# Shaping an antibody against a CDGSH iron-binding domain

The target is an iron-binding zinc finger protein of the CDGSH type, possibly just one domain of it. The site centers on an arginine-rich loop, with neighboring strands and hydrophobic side chains.

Target sequence: MSTETAPVVLTACADGPILVRGDVEIRDAAGRVVPRRRATVALCRCGASGIKPFCDGSHKAIGFRTDDEVPRPPEPVPAPGDGPHRDAP

The binder is an antibody Fv, starting from: VH: QVQLQESGAELMKPGASVKLSCKTSGYSLYIFTTEWLKQRPGHGLEWVGEIDLLEGKIKYNEKFKGRATFTADTSSNMAYMQLSSLTTEDSAIYYCARFNDSPGVAMDYWGQGTSVTVSS VL: DIVMTQSPSSLSVSAGEKVTLSCKSSQSLLYSRAKINFLAWYQQKPGQAPKLLIYGASTRASGVPDRFTGSGSGTDFTLTISSVQAEDLAVYYCQNSYSDTYTFGAGTKLELK

The two are predicted to dock like this:
């Protein structure tokens, strides 16, 4: 059992994108590997992004909501490299 | 529509500090990295550095480290660059730009530029 | 830092001519996982901010005419304009987006006769 591989973490932000953190390949509809510079990628969930499948922040512009429960944004991960979640969905 | 609108021209004296602003719209300042560039005649385009709110990282070109400071306010969609200890070598046009990490991996939208003139 | 070398420094041509601009990097810009070079080309018209033309060495940005073609890999890159038009008067910059410090070539100034 390997313990050297850090887990890939997917975070479903309230009213916003899915954040993908970790060493994964993202492929487009043609199966091509999409380049990525950062450890974290934001994927569109609202369908309104101009750069699908990537989030561009359109979820806020259209008032996108994910469910009828009171949203509680995920607490920021205290690890280095995580940004504040004030604008994160 | 993606837009970056920069603050107006600045006339400065040596030794002063200047704070330039970049107002963004049509995208999330939190999601996209903001780049800062310097351009003066004879020196082309020079990268000053970037602020990446999603990763919580700020990077500076070593040539500006200690003098440049980047901040951002996502509630007002504003990014800022402060440059201290100005000299005449800092006279230039400064740009803010949006960096698209995927799939473009390039600076896909630019502000119109802010002229900074430093003279004694 | 990755040094970006552009040639020629300037070029004067007639409308309708084919032009080729060279950009060389001191290190490979190939992101091997995706087989994409982290090389961008920008066009800067007089009095304007730079505008993205080409990313990934060969992919045209949205709205860029198909007369602009990017090619090359590794350390040697080319921007080709198949039939130069009057509005193509500009300085063209290549840019490394591979390393932690982004660097630009010195630019190629395209002038029309």

Binder residues carry H: (heavy) or L: (light), and target residues have no prefix. Numbering runs sequentially along each chain. Structures and binding changes all come from a prediction model, with nothing measured. Each step is compared with the parent sequence, the best design so far.

## The heavy-chain loops around R38 and F54

Problem 1: Is the H:L54F, H:F99Y variant a stronger predicted binder than the parent sequence?

Solution: No, weaker. In the parent, H:L54 in CDR-H2 rests against R38 and T40, and H:F99 in CDR-H3 against R37. Both mutations add bulk, which may crowd the arginines, but the variant yields no reliable structure to check.

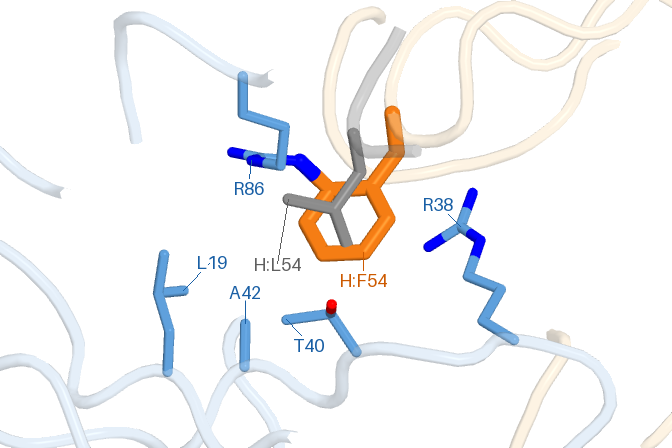
H:L54F near L19, R38 and T40, with the old side chain in gray, the new one in orange and target residues in blue. Here and below, any dashes link polar atoms that lie close in one sampled model; the text follows the consensus of the predictions, so the two can differ.

Problem 2: Do H:Y30R and H:L53N make a better binder in the model?

Solution: No, a much poorer one. Neither original residue, in CDR-H1 and CDR-H2 respectively, touches the target consistently, and the variant's placement is uncertain, so contacts don't explain the drop. Extra positive charge may be unwelcome near this basic site.

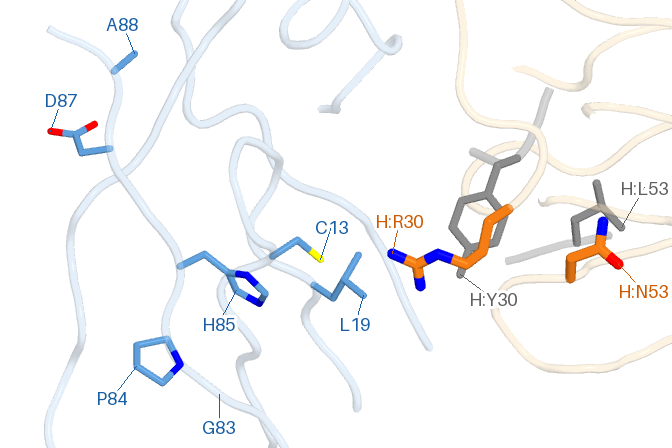
H:Y30R and H:L53N with target residues including C13, L19 and H85.

Problem 3: Do H:S102T and H:P103K undermine the parent's predicted binding?

Solution: No, the variant keeps pace. In CDR-H3, threonine retains serine's contact with F54 but loses its hydrogen bond to the P35 backbone. Lysine gives up proline's F54 contact and only grazes I51. New contacts elsewhere, including H:D101 with R36, may compensate.

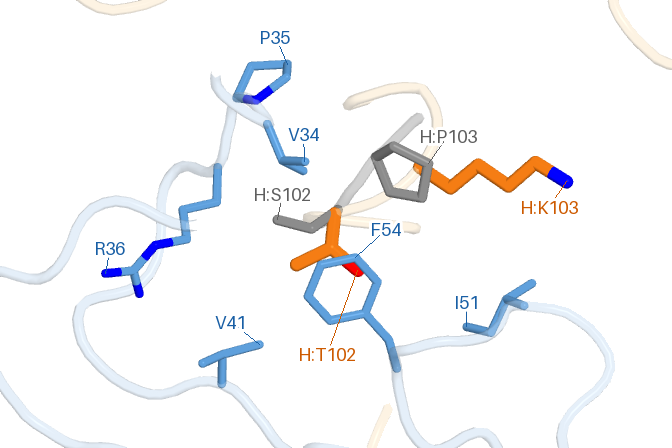
H:S102T and H:P103K near P35, I51 and F54.

Problem 4: Do H:F32K, H:S102Q and H:P103L bring about stronger predicted binding?

Solution: No, it weakens. The parent's H:F32 lies against I51 and D56, while H:S102 and H:P103 meet F54. Polar lysine and glutamine may suit these hydrophobic neighbors poorly, though no trustworthy complex emerges and no single mutation can be blamed.

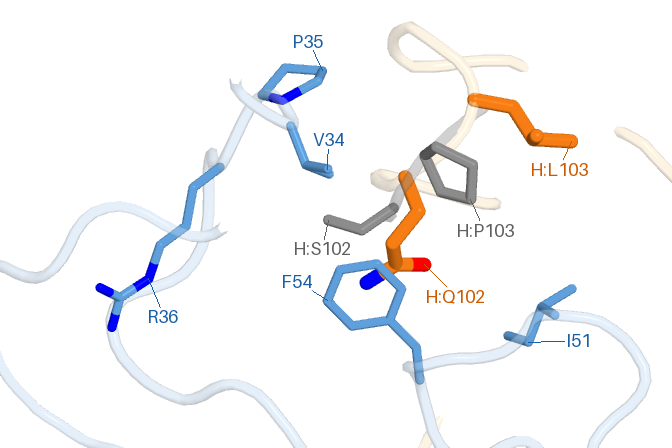
H:S102Q and H:P103L near P35, I51 and F54.

Problem 5: Predicted gain, loss or no change from H:D52N?

Solution: A large loss. H:D52 in CDR-H2 forms a salt bridge with R38, and the model cannot confidently place the asparagine variant. Asparagine has nearly the same shape but no charge, suggesting that the charge is what matters.

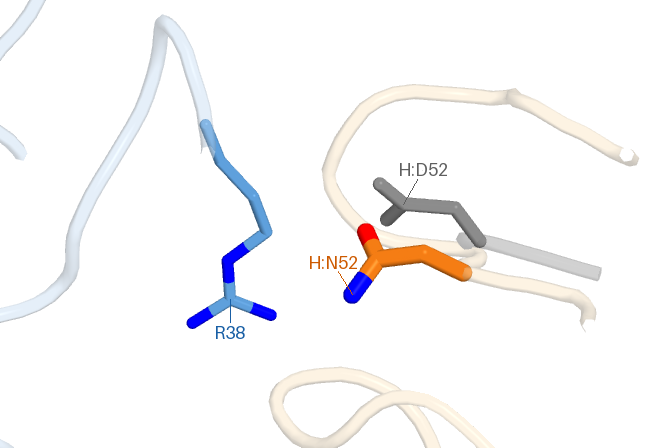
H:D52N beside R38.

Problem 6: Do H:S102V and H:P103G improve predicted binding?

Solution: Yes. Valine trades serine's hydrogen bond to P35 for packing against R36, while still touching F54. Glycine drops proline's F54 contact but may let the loop settle around the more hydrophobic valine. Both mutations enter the parent sequence.

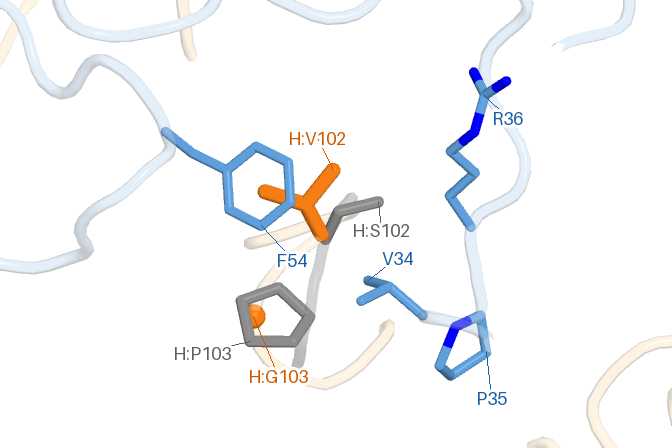
H:S102V and H:P103G near P35, R36 and F54.

## The edge and center of the arginine site

Problem 7: Is the H:G56E variant a stronger predicted binder than the parent?

Solution: No, equivalent. Neither glycine nor glutamate at this CDR-H2 position holds a lasting target contact. An acid without a partner apparently adds little, so glycine stays.

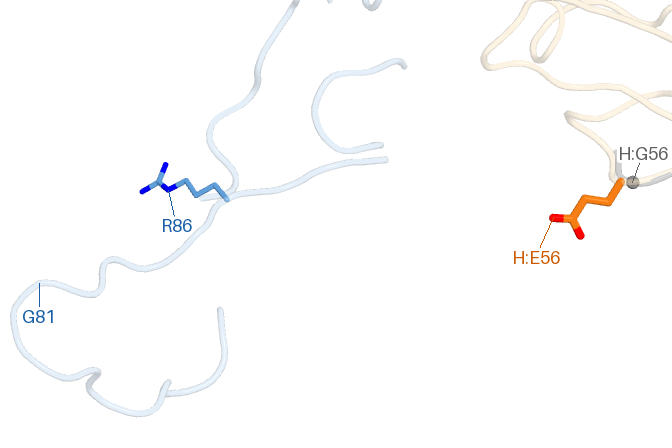
H:G56E with G81 and R86.

Problem 8: Is the version with H:F32G and H:T33L expected to be the better binder?

Solution: No, it is poorer. Glycine abandons the phenylalanine's packing on I51 and D56 and merely brushes R38. Leucine touches R38 but cannot replace threonine's hydrogen bond to it. Either CDR-H1 change could be responsible.

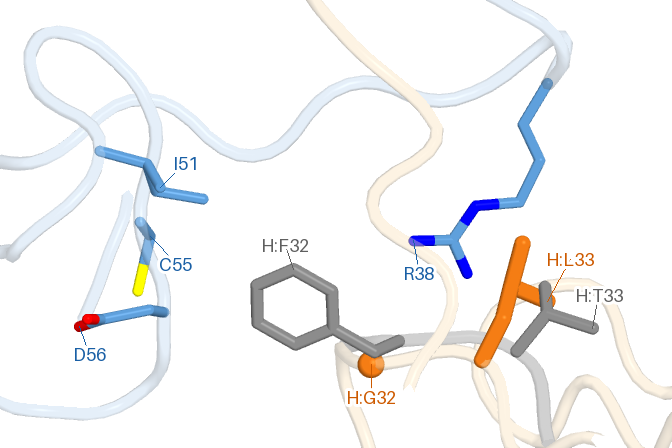
H:F32G and H:T33L near R38, I51 and D56.

Problem 9: Does H:V102G undermine what the parent does well in the model?

Solution: Yes, it does. Valine's packing on R36 and F54 gives way to glancing contacts with V34, P35 and F54, and L:A34 loses touch with P35. This single mutation suggests that the position needs a side chain to fill the space beside F54.

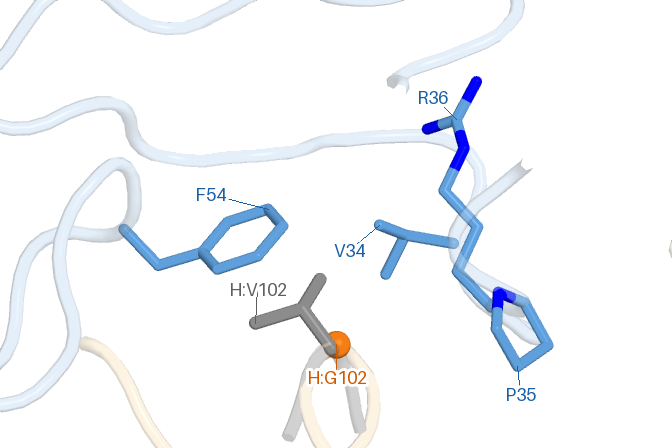
H:V102G near V34, P35, R36 and F54.

Problem 10: Do H:D52T and H:D101G bring about stronger predicted binding?

Solution: No, it weakens. Threonine loses the R38 salt bridge. H:D101 in CDR-H3 lies along R36, R37 and R38 and hydrogen-bonds to the loop's backbone, whereas glycine offers only a backbone bond to R37. H:E35 picks up a salt bridge with R38, apparently without making up the difference.

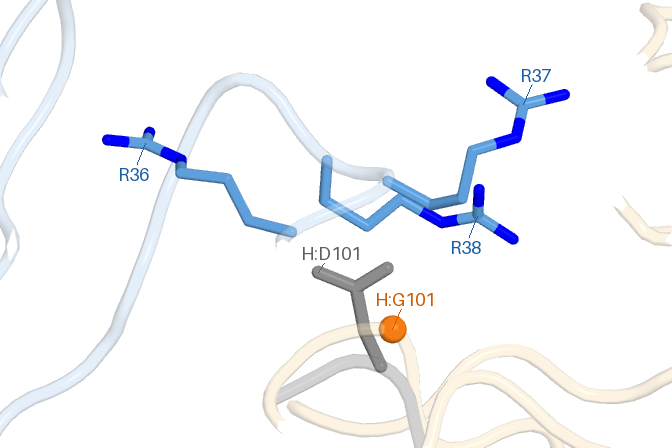
H:D101G beside R36, R37 and R38.

Problem 11: Predicted gain, loss or no change from H:D52P with H:D101G?

Solution: A large loss, with no dependable bound structure. The same aspartates leave the arginine loop as in step 10, but the drop is steeper. Proline may distort CDR-H2 as well as removing the charge that pairs with R38.

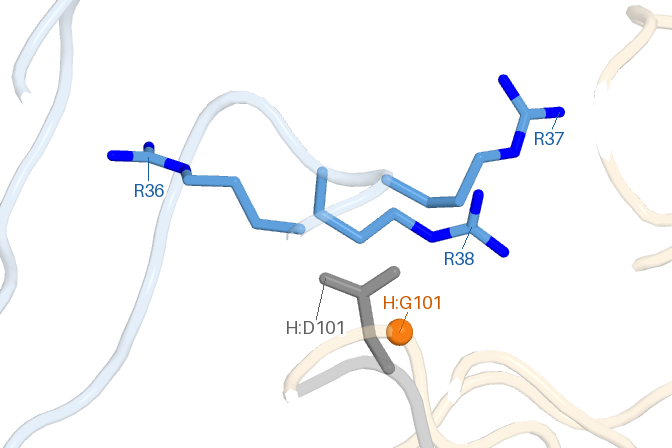
H:D101G near R36, R37 and R38.

Problem 12: Do H:Y30W, H:D52S and H:D101N improve predicted binding?

Solution: No, they make it worse. Tryptophan reaches P17, and asparagine keeps some of aspartate's contact with R37 and R38. Serine, however, loses hold of R38, which now pairs with H:E50. As with the other H:D52 replacements, the missing charge is a likely contributor.

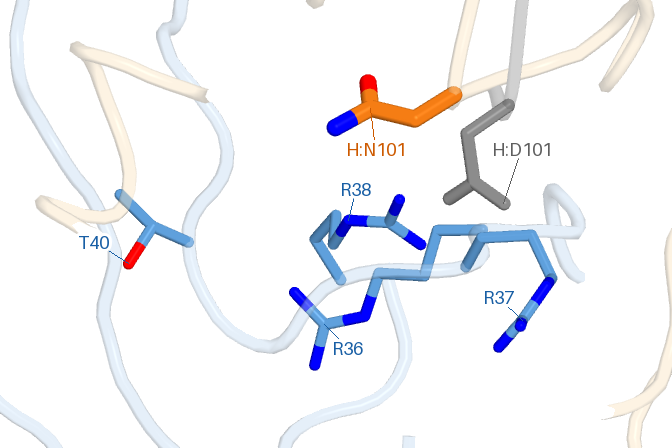
H:D101N near R36, R37, R38 and T40.

## CDR-H3, CDR-H1 and the light chain

Problem 13: Is the H:N100L variant a stronger predicted binder than the parent?

Solution: Yes, stronger. Asparagine has no consistent target contact, and leucine only skims I51, but nearby H:V102 now also packs against V41. The benefit may be indirect, through the way CDR-H3 sits. H:N100L joins the parent sequence.

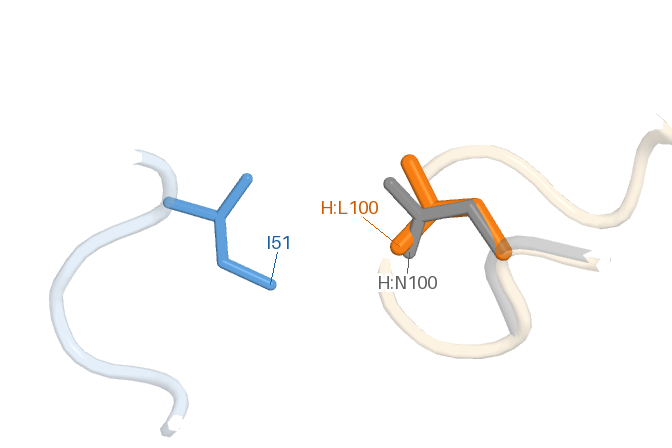
H:N100L near I51.

Problem 14: Do H:Y30E, H:T33E and L:I36V make a better binder in the model?

Solution: Yes, a better one. In the current parent, H:Y30 and H:T33 hardly reach R38. Now H:E30 forms a salt bridge with K60, and H:E33 packs against R38 and forms another with it. L:V36 preserves isoleucine's contact with P35. Charge pairing is a plausible cause, although no mutation is tested alone. All three are carried forward.

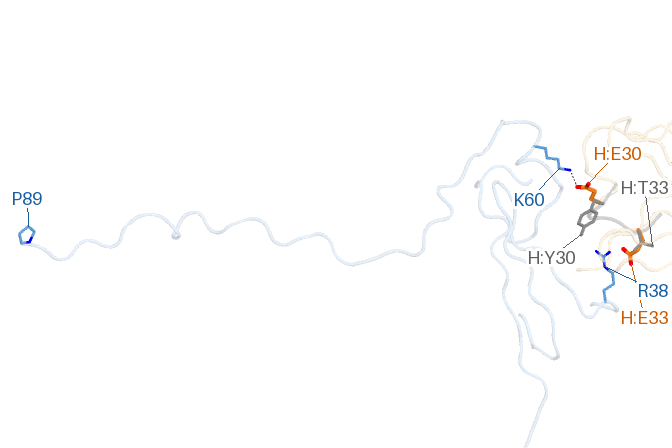
H:T33E and H:Y30E with R38, K60 and P89.

Problem 15: Do H:F32L, H:E33I and L:R33Y undermine the parent's predicted binding?

Solution: Yes, they do. Leucine still covers I51 and D56. Isoleucine still touches R38, but the salt bridge is gone. In CDR-L1, tyrosine loses arginine's salt bridge with D23 and its contact with E25. The missing charge pairs probably account for the decline.

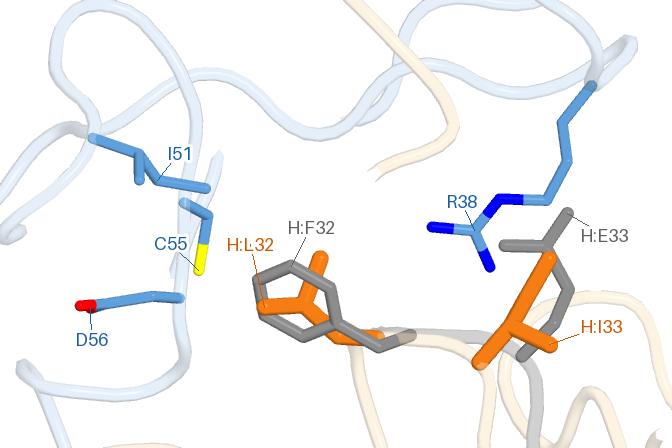
H:F32L and H:E33I near R38, I51 and D56.

Problem 16: Do H:L54Q and L:F38M bring about stronger predicted binding?

Solution: No, it weakens. Glutamine stays on R38 and hydrogen-bonds to the T40 backbone, but gives up leucine's packing on L19 and T40. Methionine meets P35 and R37 just as phenylalanine does. Lost hydrophobic contact may be the cost, though the missing aromatic ring could matter too.

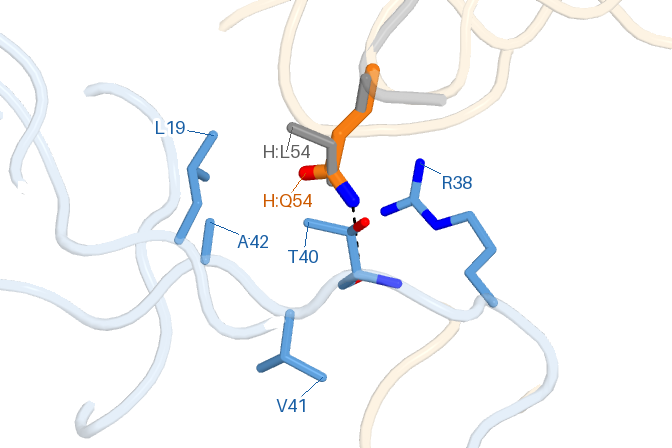
H:L54Q near L19, R38 and T40.

Problem 17: Predicted gain, loss or no change from H:G103I?

Solution: No real change. Isoleucine keeps the backbone hydrogen bond that glycine now makes with P35 and adds packing on F54, while H:V102 loses R36 and V41. The effects seem to cancel, and glycine stays.

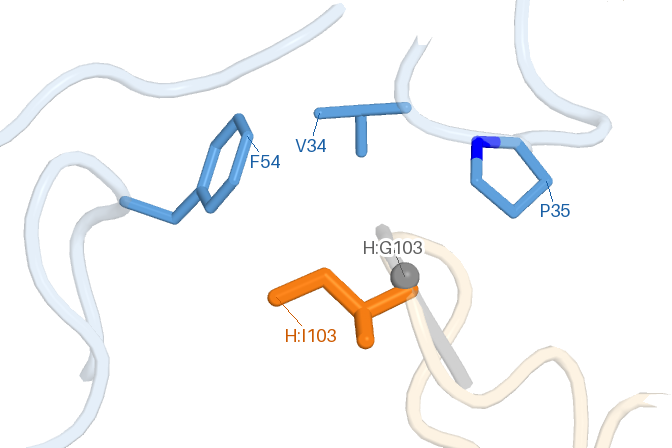
H:G103I near V34, P35 and F54.

Problem 18: Do H:S28A, H:I31L and L:Y31D improve predicted binding?

Solution: No, they are roughly neutral. The hydrogen bonds from H:28 to D56 and H:31 to R38 use the binder's backbone, so both survive. Leucine keeps the C55 contact and adds D56, while aspartate loses tyrosine's packing on P35. The parent is unchanged.

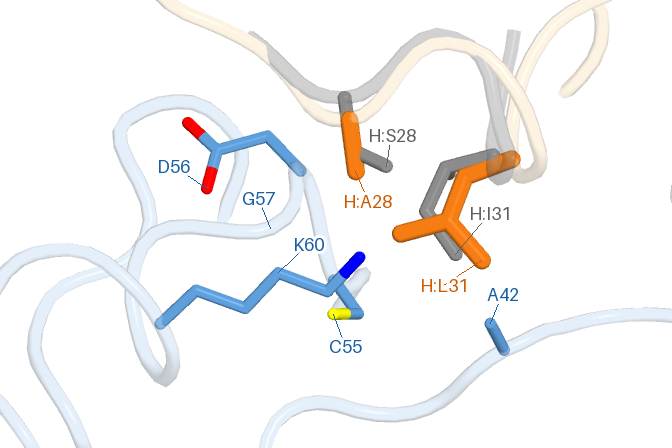
H:I31L and H:S28A near C55, D56 and K60.

## The whole interface

The best design comes from step 14 and carries H:Y30E, H:T33E, H:N100L, H:S102V, H:P103G and L:I36V. Its predicted binding is far better than the starting design's, with moderate confidence in the modelled interface.

Its sequence is: VH: QVQLQESGAELMKPGASVKLSCKTSGYSLEIFETEWLKQRPGHGLEWVGEIDLLEGKIKYNEKFKGRATFTADTSSNMAYMQLSSLTTEDSAIYYCARFLDVGGVAMDYWGQGTSVTVSS VL: DIVMTQSPSSLSVSAGEKVTLSCKSSQSLLYSRAKVNFLAWYQQKPGQAPKLLIYGASTRASGVPDRFTGSGSGTDFTLTISSVQAEDLAVYYCQNSYSDTYTFGAGTKLELK

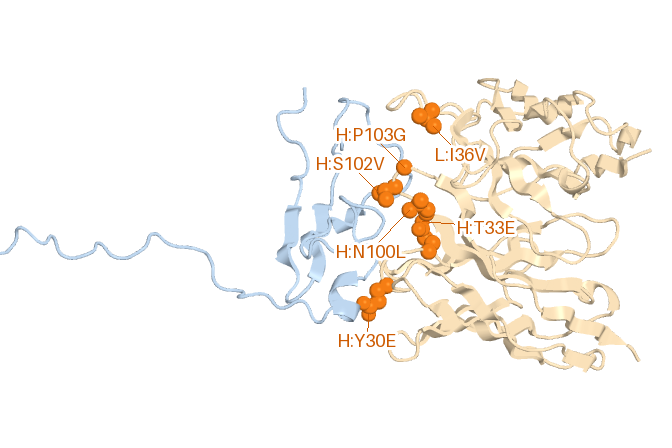
The final complex, with the target in pale blue, the binder in pale orange and side chains that differ from the start as orange spheres.

The predictions favor a binder that meets this target's charges with well-placed opposite ones. The clearest case is aspartate at H:52 against R38, joined in the best design by H:E33. H:D101 follows the arginine loop's backbone, while L:D100 pairs with R37, H:E30 with K60 and L:R33 with D23. Support for these other positions comes from grouped mutations or modelled contacts alone.

Around the charges, the predictions favor hydrophobic side chains: valine at H:102 against V41 and F54, leucine at H:100 near I51, leucine at H:54 against L19 and T40, and phenylalanine at H:32 against I51. CDR-L1 covers P35. There appears to be more freedom at H:28, H:31, H:56 and H:103.

The predictions argue most directly against neutralizing H:52 or stripping H:102 to glycine. More tentatively, they discourage removing the charges at H:33, H:101 and L:33, adding positive charge at H:30 or H:32, and making H:54 bulkier or polar.